# Fitting a minibinder to a Spirosoma gamma-glutamylcyclotransferase family protein

Tyrosine rings offer a binder broad, oily faces, but their hydroxyls need water or hydrogen-bond partners, and nearby glutamates are costly to bury. That mixture was the problem posed by this site on a gamma-glutamylcyclotransferase family protein from Spirosoma.

Target: MTHNPDFLIVYGTLRPPFDNTFSQYLRQRGRCVGDGSFAGQVFDMGSYPGAIYQENCPTRVCGTVFDISNQKAAILTYLDYYEGVGDQFEKPTEYIRSVVPVHFNDIVENCWVYLYNLPIDDKPLIESGDYAQHISVPFKWSA

Starting 67-residue minibinder: MSEKELEEELEEIFEKVMELSEKYPTKKISKIFKLVKIYVRAENGEEKEEVLKEMKELLEEVKEEYQ

Co-folded model of the target and the binder:
């Protein structure tokens, strides 16, 4: 098992459709290799997502995969600060950085991912598994 | 402020806070990082400007404490 993979999957506001300081940072320093997915579920946290990994989950979380090999330590350090990951942050942190198997480009590779680390019992499930689609495709029929 | 000006200012603050956090890890620095997430979630430029103002005030407090 690769403990220090060269790939990162992002499933929320760091994905290319989002245009903010941090998504720009990742695009400028990493190389987008395409969309991918991992076994799990993604929830709506109120204007941002949180995903969990579940090895045998029939549903998948959709994201974008970046090759970060050229600047891996710098990128992960920067994003750790953004995501509030590290010993300097009060525990439990909202996110943790983990390694999960990710399907992309017809292969499976281990990737870094920021997984949600707080209770999700009262959070709406995003049934599509795709946060970017969820916020860009409003409710299809009116009330 | 324009959206570009807001993002440039945020980037400057974030880089400076990362530098300071390596030397002076404090609760105020942790709060600035939490405000970054609130900035990204803000619905409009007025809310973003308000969050940036709070970040700048905290950053100045940190700088004064370590002068």
């Amino acid at each position: 098992m690769t403990h220090n993979p060269d790939f990162l999957i992002v499933y929320g506001t760091l994905r290319p459709p989002f245009d903010n300081t941090f998504s720009q940072y990742l695009r400028q320093r990493g190389r987008c290799v395409g969309d991918g997915s991992f076994a799990g579920q993604v929830f709506d946290m109120g204007s941002y997502p949180g995903a969990i990994y579940q090895e045998n989950c029939p549903t998948r979380v959709c994201g974008t995969v970046f090759d970060i090999s050229n600047q891996k330590a710098a990128i992960l350090t920067y994003l750790d600060y953004y995501e509030g990951v590290g010993d300097q942050f009060e525990k439990p942190t909202e996110y943790i950085r983990s390694v999960v198997p990710v399907h992309f480009n017809d292969i499976v590779e281990n990737c870094w991912v920021y997984l949600y680390n707080l209770p999700i019992d009262d959070k709406p499930l995003i049934e599509s598994g795709d946060y970017a689609q969820h916020i860009s495709v409003p409710f299809k029929w009116s009330a | 402020m324009s959206e570009k000006e807001l993002e440039e200012e945020l980037e400057e603050i974030f880089e400076k806070v990362m530098e300071l956090s390596e030397k002076y890890p404090t609760k105020k620095i942790s709060k600035i990082f939490k405000l970054v997430k609130i900035y990204v979630r803000a619905e409009n430029g007025e809310e973003k400007e308000e969050v940036l103002k709070e970040m700048k005030e905290l950053l100045e407090e940190v700088k004064e404490e370590y002068q």

All structures and binding effects described here were computed, not measured. Two binder helices faced the site. Each variant carried mutations in the parent, meaning the best binder so far, and replaced it only where stated.

## 1. E11G and M18L

In the binder's first helix, E11 lay against target T21, and M18 against target Y78 and Y81. With both mutated, predicted binding improved, and this variant became the parent. L18 kept both tyrosine contacts, G11 only grazed T21, and binder E7 gained contact with target N20. Leucine, being less flexible, may have filled the space more economically than methionine, but neither mutation was tested alone.

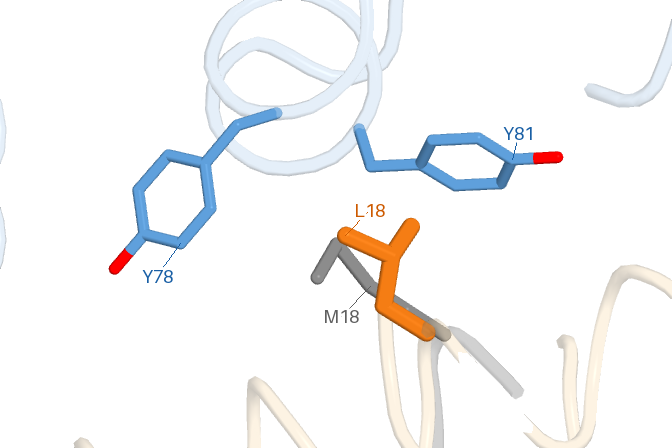
M18L beside target Y78 and Y81, with the old side chain gray, the new one orange and target residues blue. In every panel, a dashed line is a polar contact in that particular model; the text goes by what most predictions agree on, which may be fewer bonds.

## 2. E7Q and F14I

Binder E7 touched target N20 and hydrogen-bonded to T21, while binder F14 nestled among target F22, Y78, Y81 and Y82. The modelled interface deteriorated sharply. Q7 preserved the glutamate's contacts, but I14 missed Y81 and Y82, suggesting that isoleucine could not span the aromatic cluster.

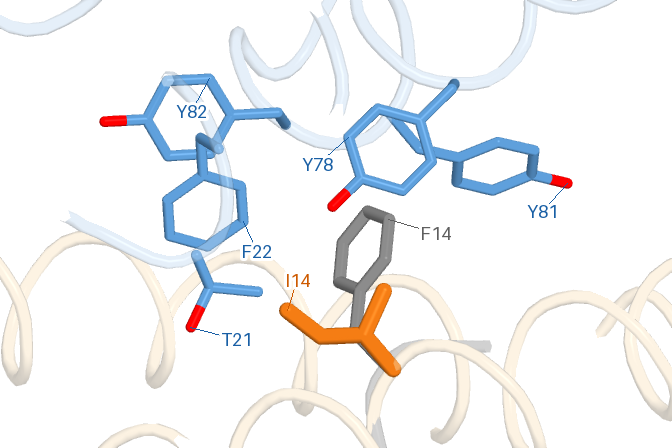
F14I amid target F22, Y78, Y81 and Y82.

## 3. E7L and L10E

Binder E7 had hydrogen-bonded to target T21, and binder L10 had covered target F22. By the model, this variant was far less likely to bind, and no reliable placement emerged. Leucine cannot make side-chain hydrogen bonds, and glutamate puts charge against a nonpolar ring, so either could have been responsible.

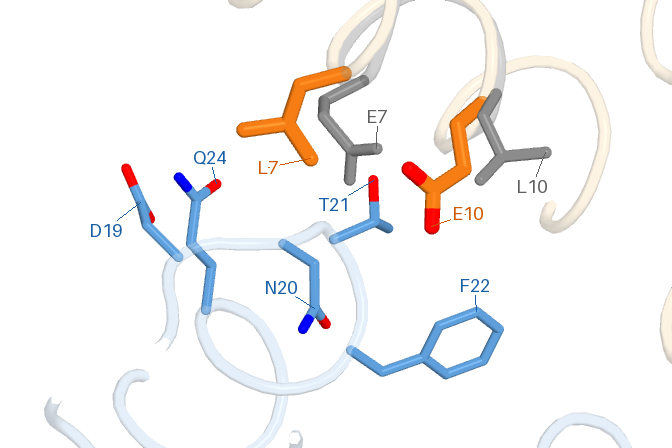
E7L and L10E near target N20, T21 and F22.

## 4. S21T and R41D

Binder S21 brushed target Y81. On the second helix, binder R41 rested on target Y48 and formed a salt bridge with target E94. Predicted binding was greatly reduced, leaving the docking uncertain. Aspartate plausibly turned attraction to E94 into repulsion.

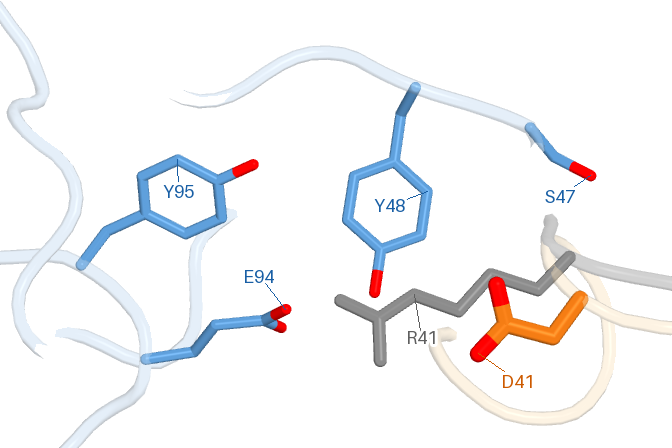
R41D near target Y48 and E94.

## 5. F14N and V40L

Binder F14 occupied the target's aromatic cluster, and binder V40 touched target F22. The mutations made binding much less likely, by the model, and yielded no dependable complex. Small, polar asparagine probably replaced the ring poorly, and leucine may have crowded F22.

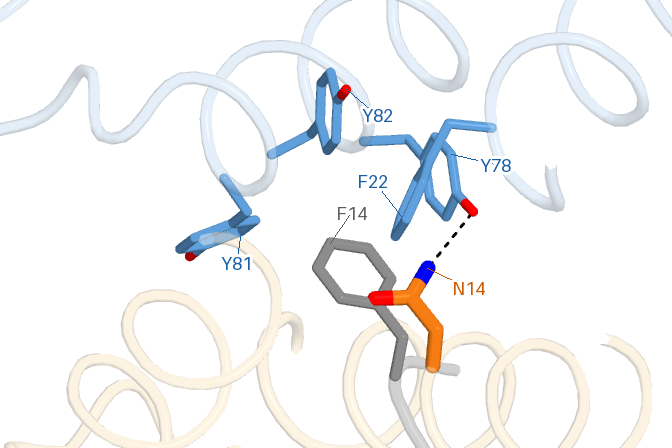
F14N among target F22, Y78, Y81 and Y82.

## 6. E7Y and K37W

Binder E7 engaged target N20 and T21, whereas binder K37 only skimmed target Y82 and E83 in this parent. Predicted binding fell steeply. The model could not place the variant with confidence, perhaps because bulky rings fitted badly where flexible, charged chains had been.

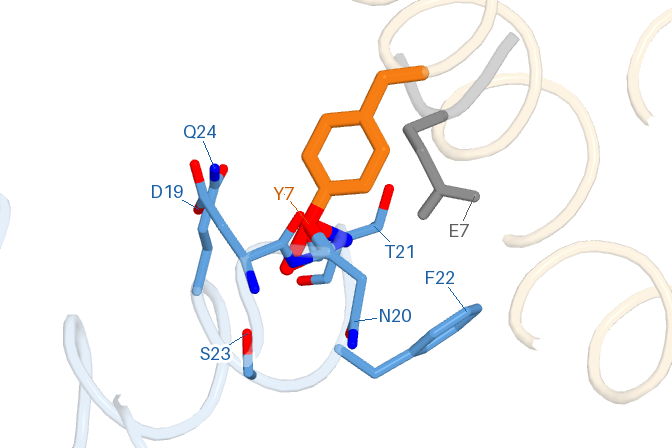
E7Y near target N20, T21 and F22.

## 7. E7Q and R41H

Binder E7 held target N20 and T21, and binder R41 spanned target Y48 and E94. The modelled interface worsened greatly. Q7 again kept its contacts, while H41 retained Y48 without the salt bridge, and binder L18 lost target Y78. The shorter, mostly neutral histidine was a likely cause, although removing the charge of E7 may also have mattered.

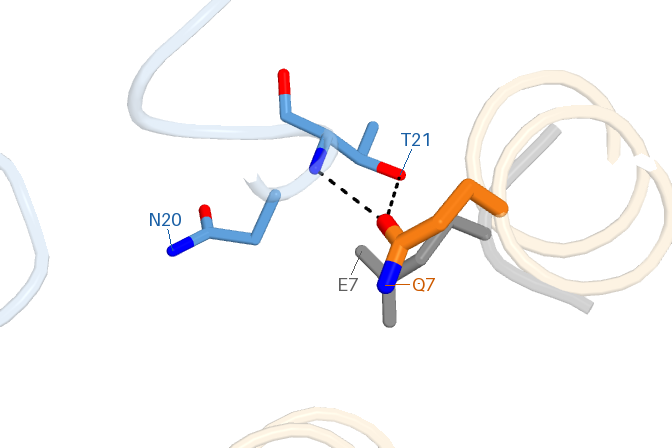
E7Q beside target N20 and T21.

## 8. F33I and R41I

Binder F33 leaned on target Y81 and F89, and binder R41 paired with target E94. A large reduction in predicted binding followed. I33 kept both aromatic partners, but I41 exchanged target Y48 and E94 for S47. A new hydrogen bond from binder S21 to target Y81 apparently could not offset the lost salt bridge or the smaller side chain at 33.

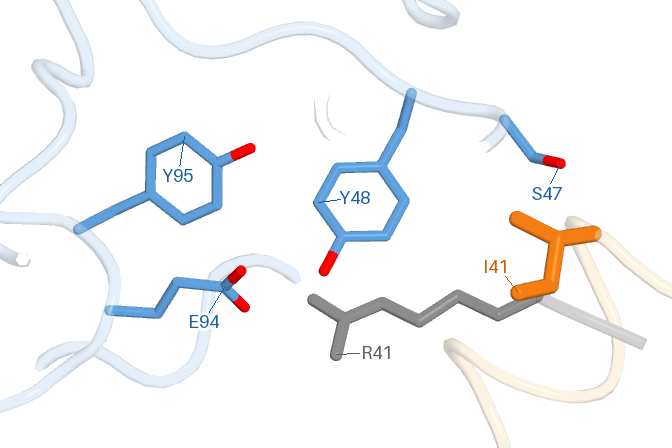
R41I near target S47, Y48 and E94.

## 9. E7R and K37H

Binder E7 hydrogen-bonded to target T21, and binder K37 lay at the fringe of target Y82 and E83. The model judged binding far less likely and found no convincing arrangement. Arginine's side chain cannot accept hydrogen bonds as glutamate's does, which may have contributed.

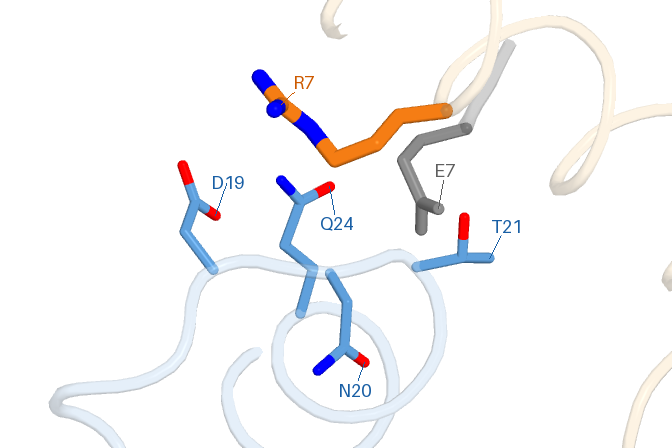
E7R near target D19, N20, T21 and Q24.

## 10. G11I and S21A

Binder G11 and S21 made only glancing contact with target T21 and Y81, respectively. Predicted binding was essentially unchanged, so the parent stayed. Both new side chains settled against those partners, and binder S30 reached target F89, but binder E7 lost target N20 and part of its hydrogen bonding to T21. The gains and losses may have cancelled.

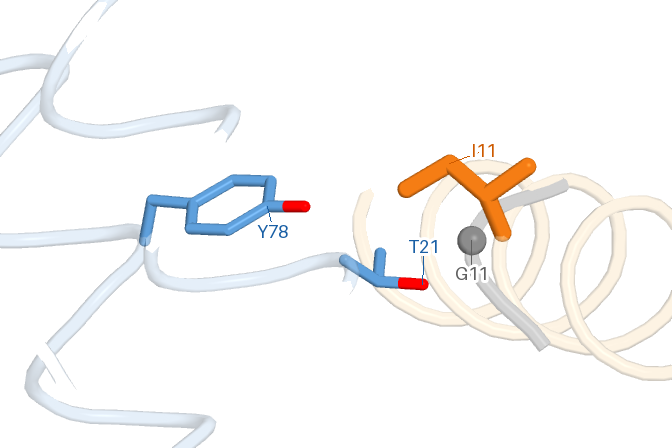
G11I near target T21 and Y78.

## 11. E15Y and R41V

Binder E15 lightly touched target Y25, R29 and Y78, while binder R41 engaged target Y48 and E94. This pair strongly reduced predicted binding, and the binder's position was unresolved. Valine had neither the reach nor the charge for E94, a plausible reason.

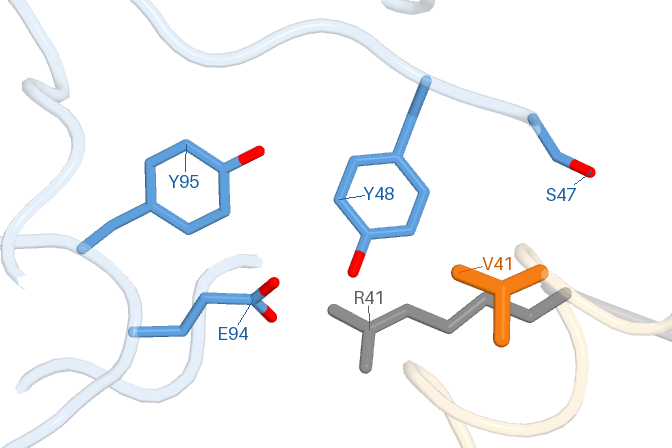
R41V near target Y48 and E94.

## 12. L18A and F33L

Binder L18 contacted target Y78 and Y81, and binder F33 contacted target Y81 and F89. The modelled interface deteriorated severely. A18 kept only Y81, L33 kept only F89, and the binder shifted. Fresh contacts appeared, including a hydrogen bond from binder E22 to target Y81, but binder R41 lost its salt bridge. Shrinking both side chains probably removed support for the original orientation.

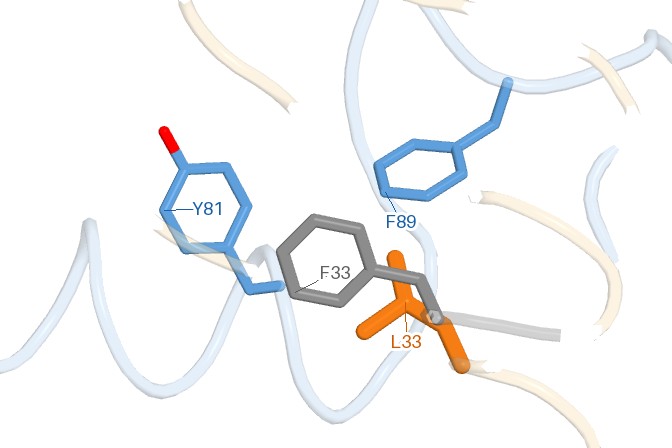
F33L beside target Y81 and F89.

## 13. V36N and K37Q

Binder V36 sat against target F22 and Y82, with binder K37 loosely beside target Y82 and E83. Binding became far less likely in the model, which gave no trustworthy structure. Burying an amide against the rings may have been costly, as may losing a positive charge near E83.

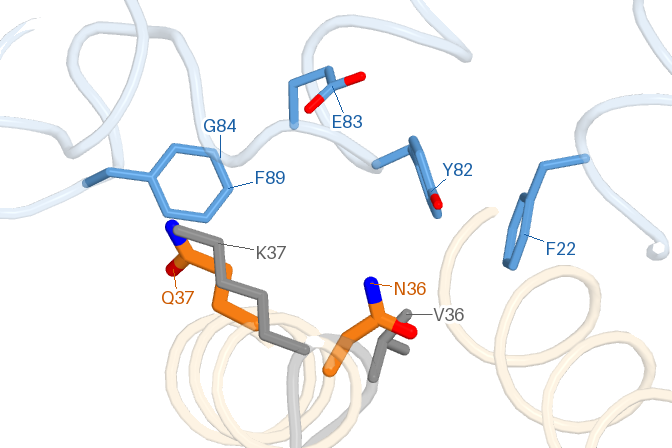
V36N and K37Q near target F22, Y82 and E83.

## 14. F14T and E15S

Binder F14 bridged the aromatic cluster, while binder E15 scarcely reached target Y25, R29 and Y78. Predicted binding dropped heavily. T14 held only target F22, S15 had no lasting contact, and the binder moved, making contacts elsewhere while its E7 lost some hydrogen bonding to target T21. This again suggested a need for a large ring at 14.

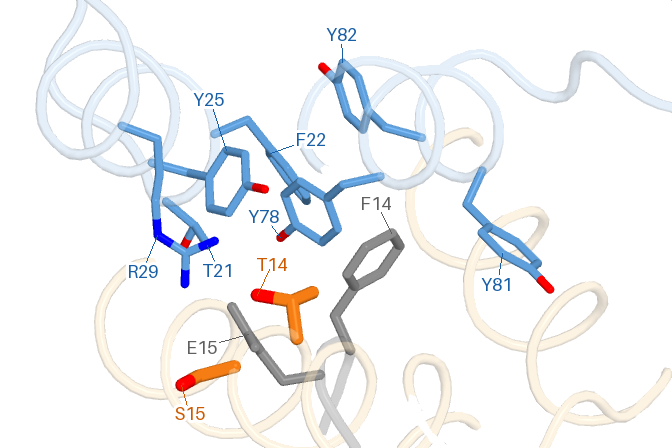
F14T and E15S near target F22, Y25, Y78, Y81 and Y82.

## 15. R41D and E43R

Binder R41 met target Y48 and E94, whereas E43, in a binder loop, had no stable partner. The modelled interface was much poorer. D41 touched and hydrogen-bonded to target S47 instead, and R43 stayed unengaged. A nearby positive charge apparently could not stand in for arginine at 41.

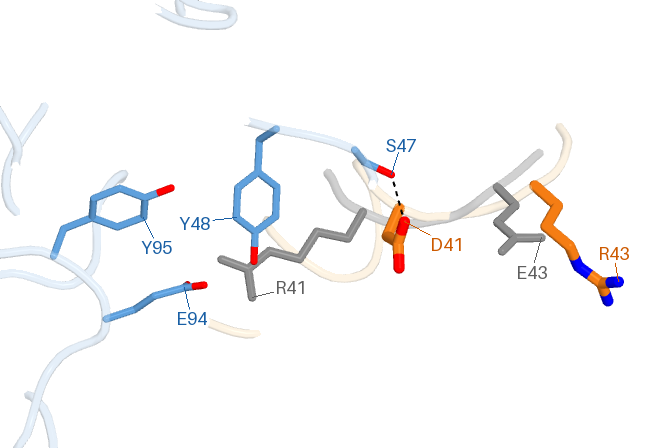
R41D and E43R with target S47, Y48 and E94.

## 16. L6M and S30Y

Binder L6 had no persistent target contact, and binder S30 just reached target Q88. The modelled interface improved, and this variant became the parent. Y30 lay against Q88, while M6 remained unengaged. The larger ring probably added useful contact with this target loop, although a contribution from M6 could not be excluded.

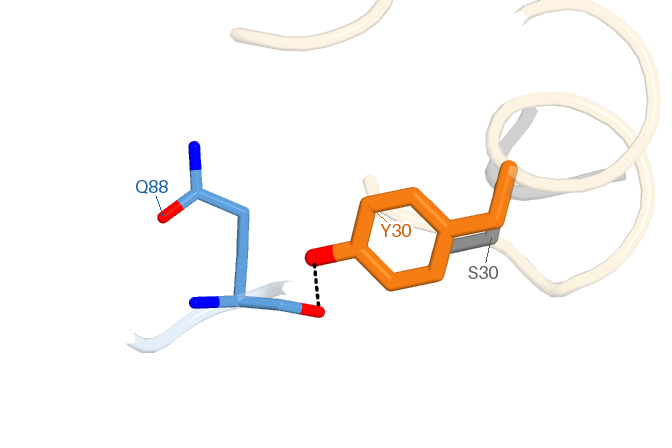
S30Y beside target Q88.

## 17. L10D and E15Y

Binder L10 covered target F22, and binder E15 grazed target Y25 and Y78. Predicted binding was sharply reduced. Y15 settled on Y78, and the backbone of binder G11 hydrogen-bonded to target T21. However, D10 left F22, and binder E7 lost target N20 and some bonding to T21. As in variant 3, an acid seemed ill suited to the surface of F22.

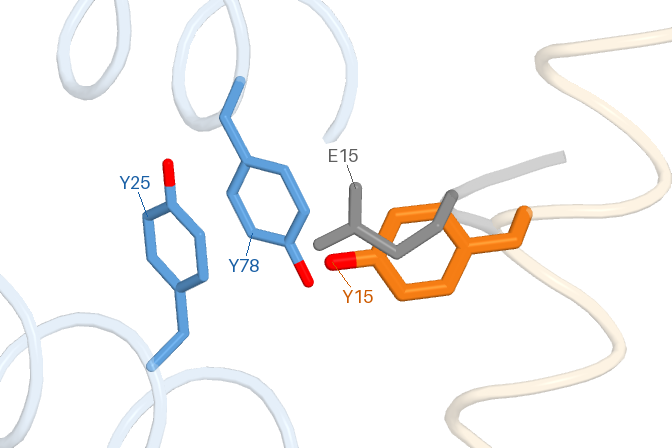
E15Y near target Y25 and Y78.

## 18. R41D and E43F

In this parent, binder R41 both lay on and hydrogen-bonded to target Y48 while pairing with target E94; binder E43 had no steady partner. The variant was much less likely to bind, by the model. D41 still touched Y48 but lost both polar interactions, the probable cause, and F43 added no lasting contact.

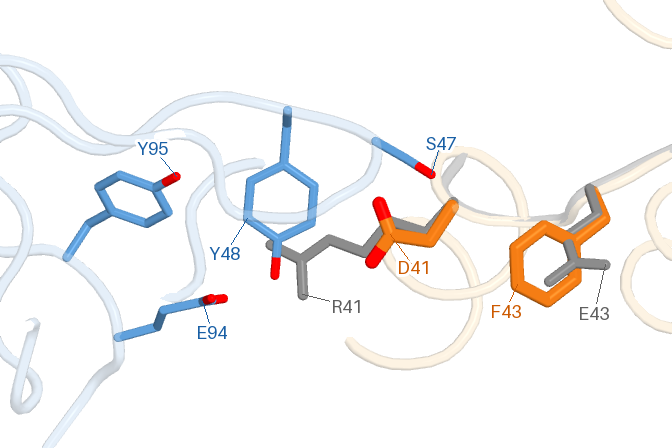
R41D and E43F with target Y48 and E94.

## What the predictions favored

Variant 16 was the best design, carrying L6M, E11G, M18L and S30Y. Its predicted binding was greatly improved over the start, and its interface was modelled with confidence.

Final sequence: MSEKEMEEELGEIFEKVLELSEKYPTKKIYKIFKLVKIYVRAENGEEKEEVLKEMKELLEEVKEEYQ

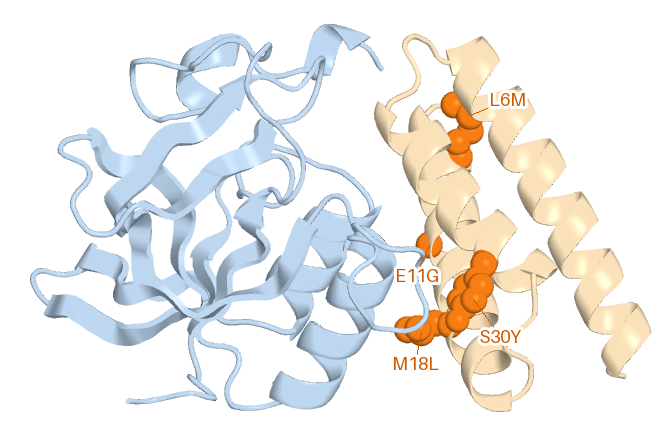
The final complex, with the target pale blue, the binder pale orange and side chains that differ from the start as orange spheres.

The predictions favored a nonpolar core against target F22, Y78, Y81 and Y82, built from the binder's aromatic F14 and F33 and aliphatic L10, L18, V36 and V40. Around it they favored matched polar partners: binder E7 hydrogen-bonding to target T21, binder K37 pairing with target E83, and the binder's long, positive R41 reaching target Y48 and E94. A ring at binder position 30, beside target Q88, also appeared welcome.

Because mutations came in pairs, individual preferences remained inferences. The predictions argued against shrinking the core, putting polar or acidic groups into it, and replacing E7 or R41. New contacts did not improve predicted binding when they came with the loss of those polar anchors.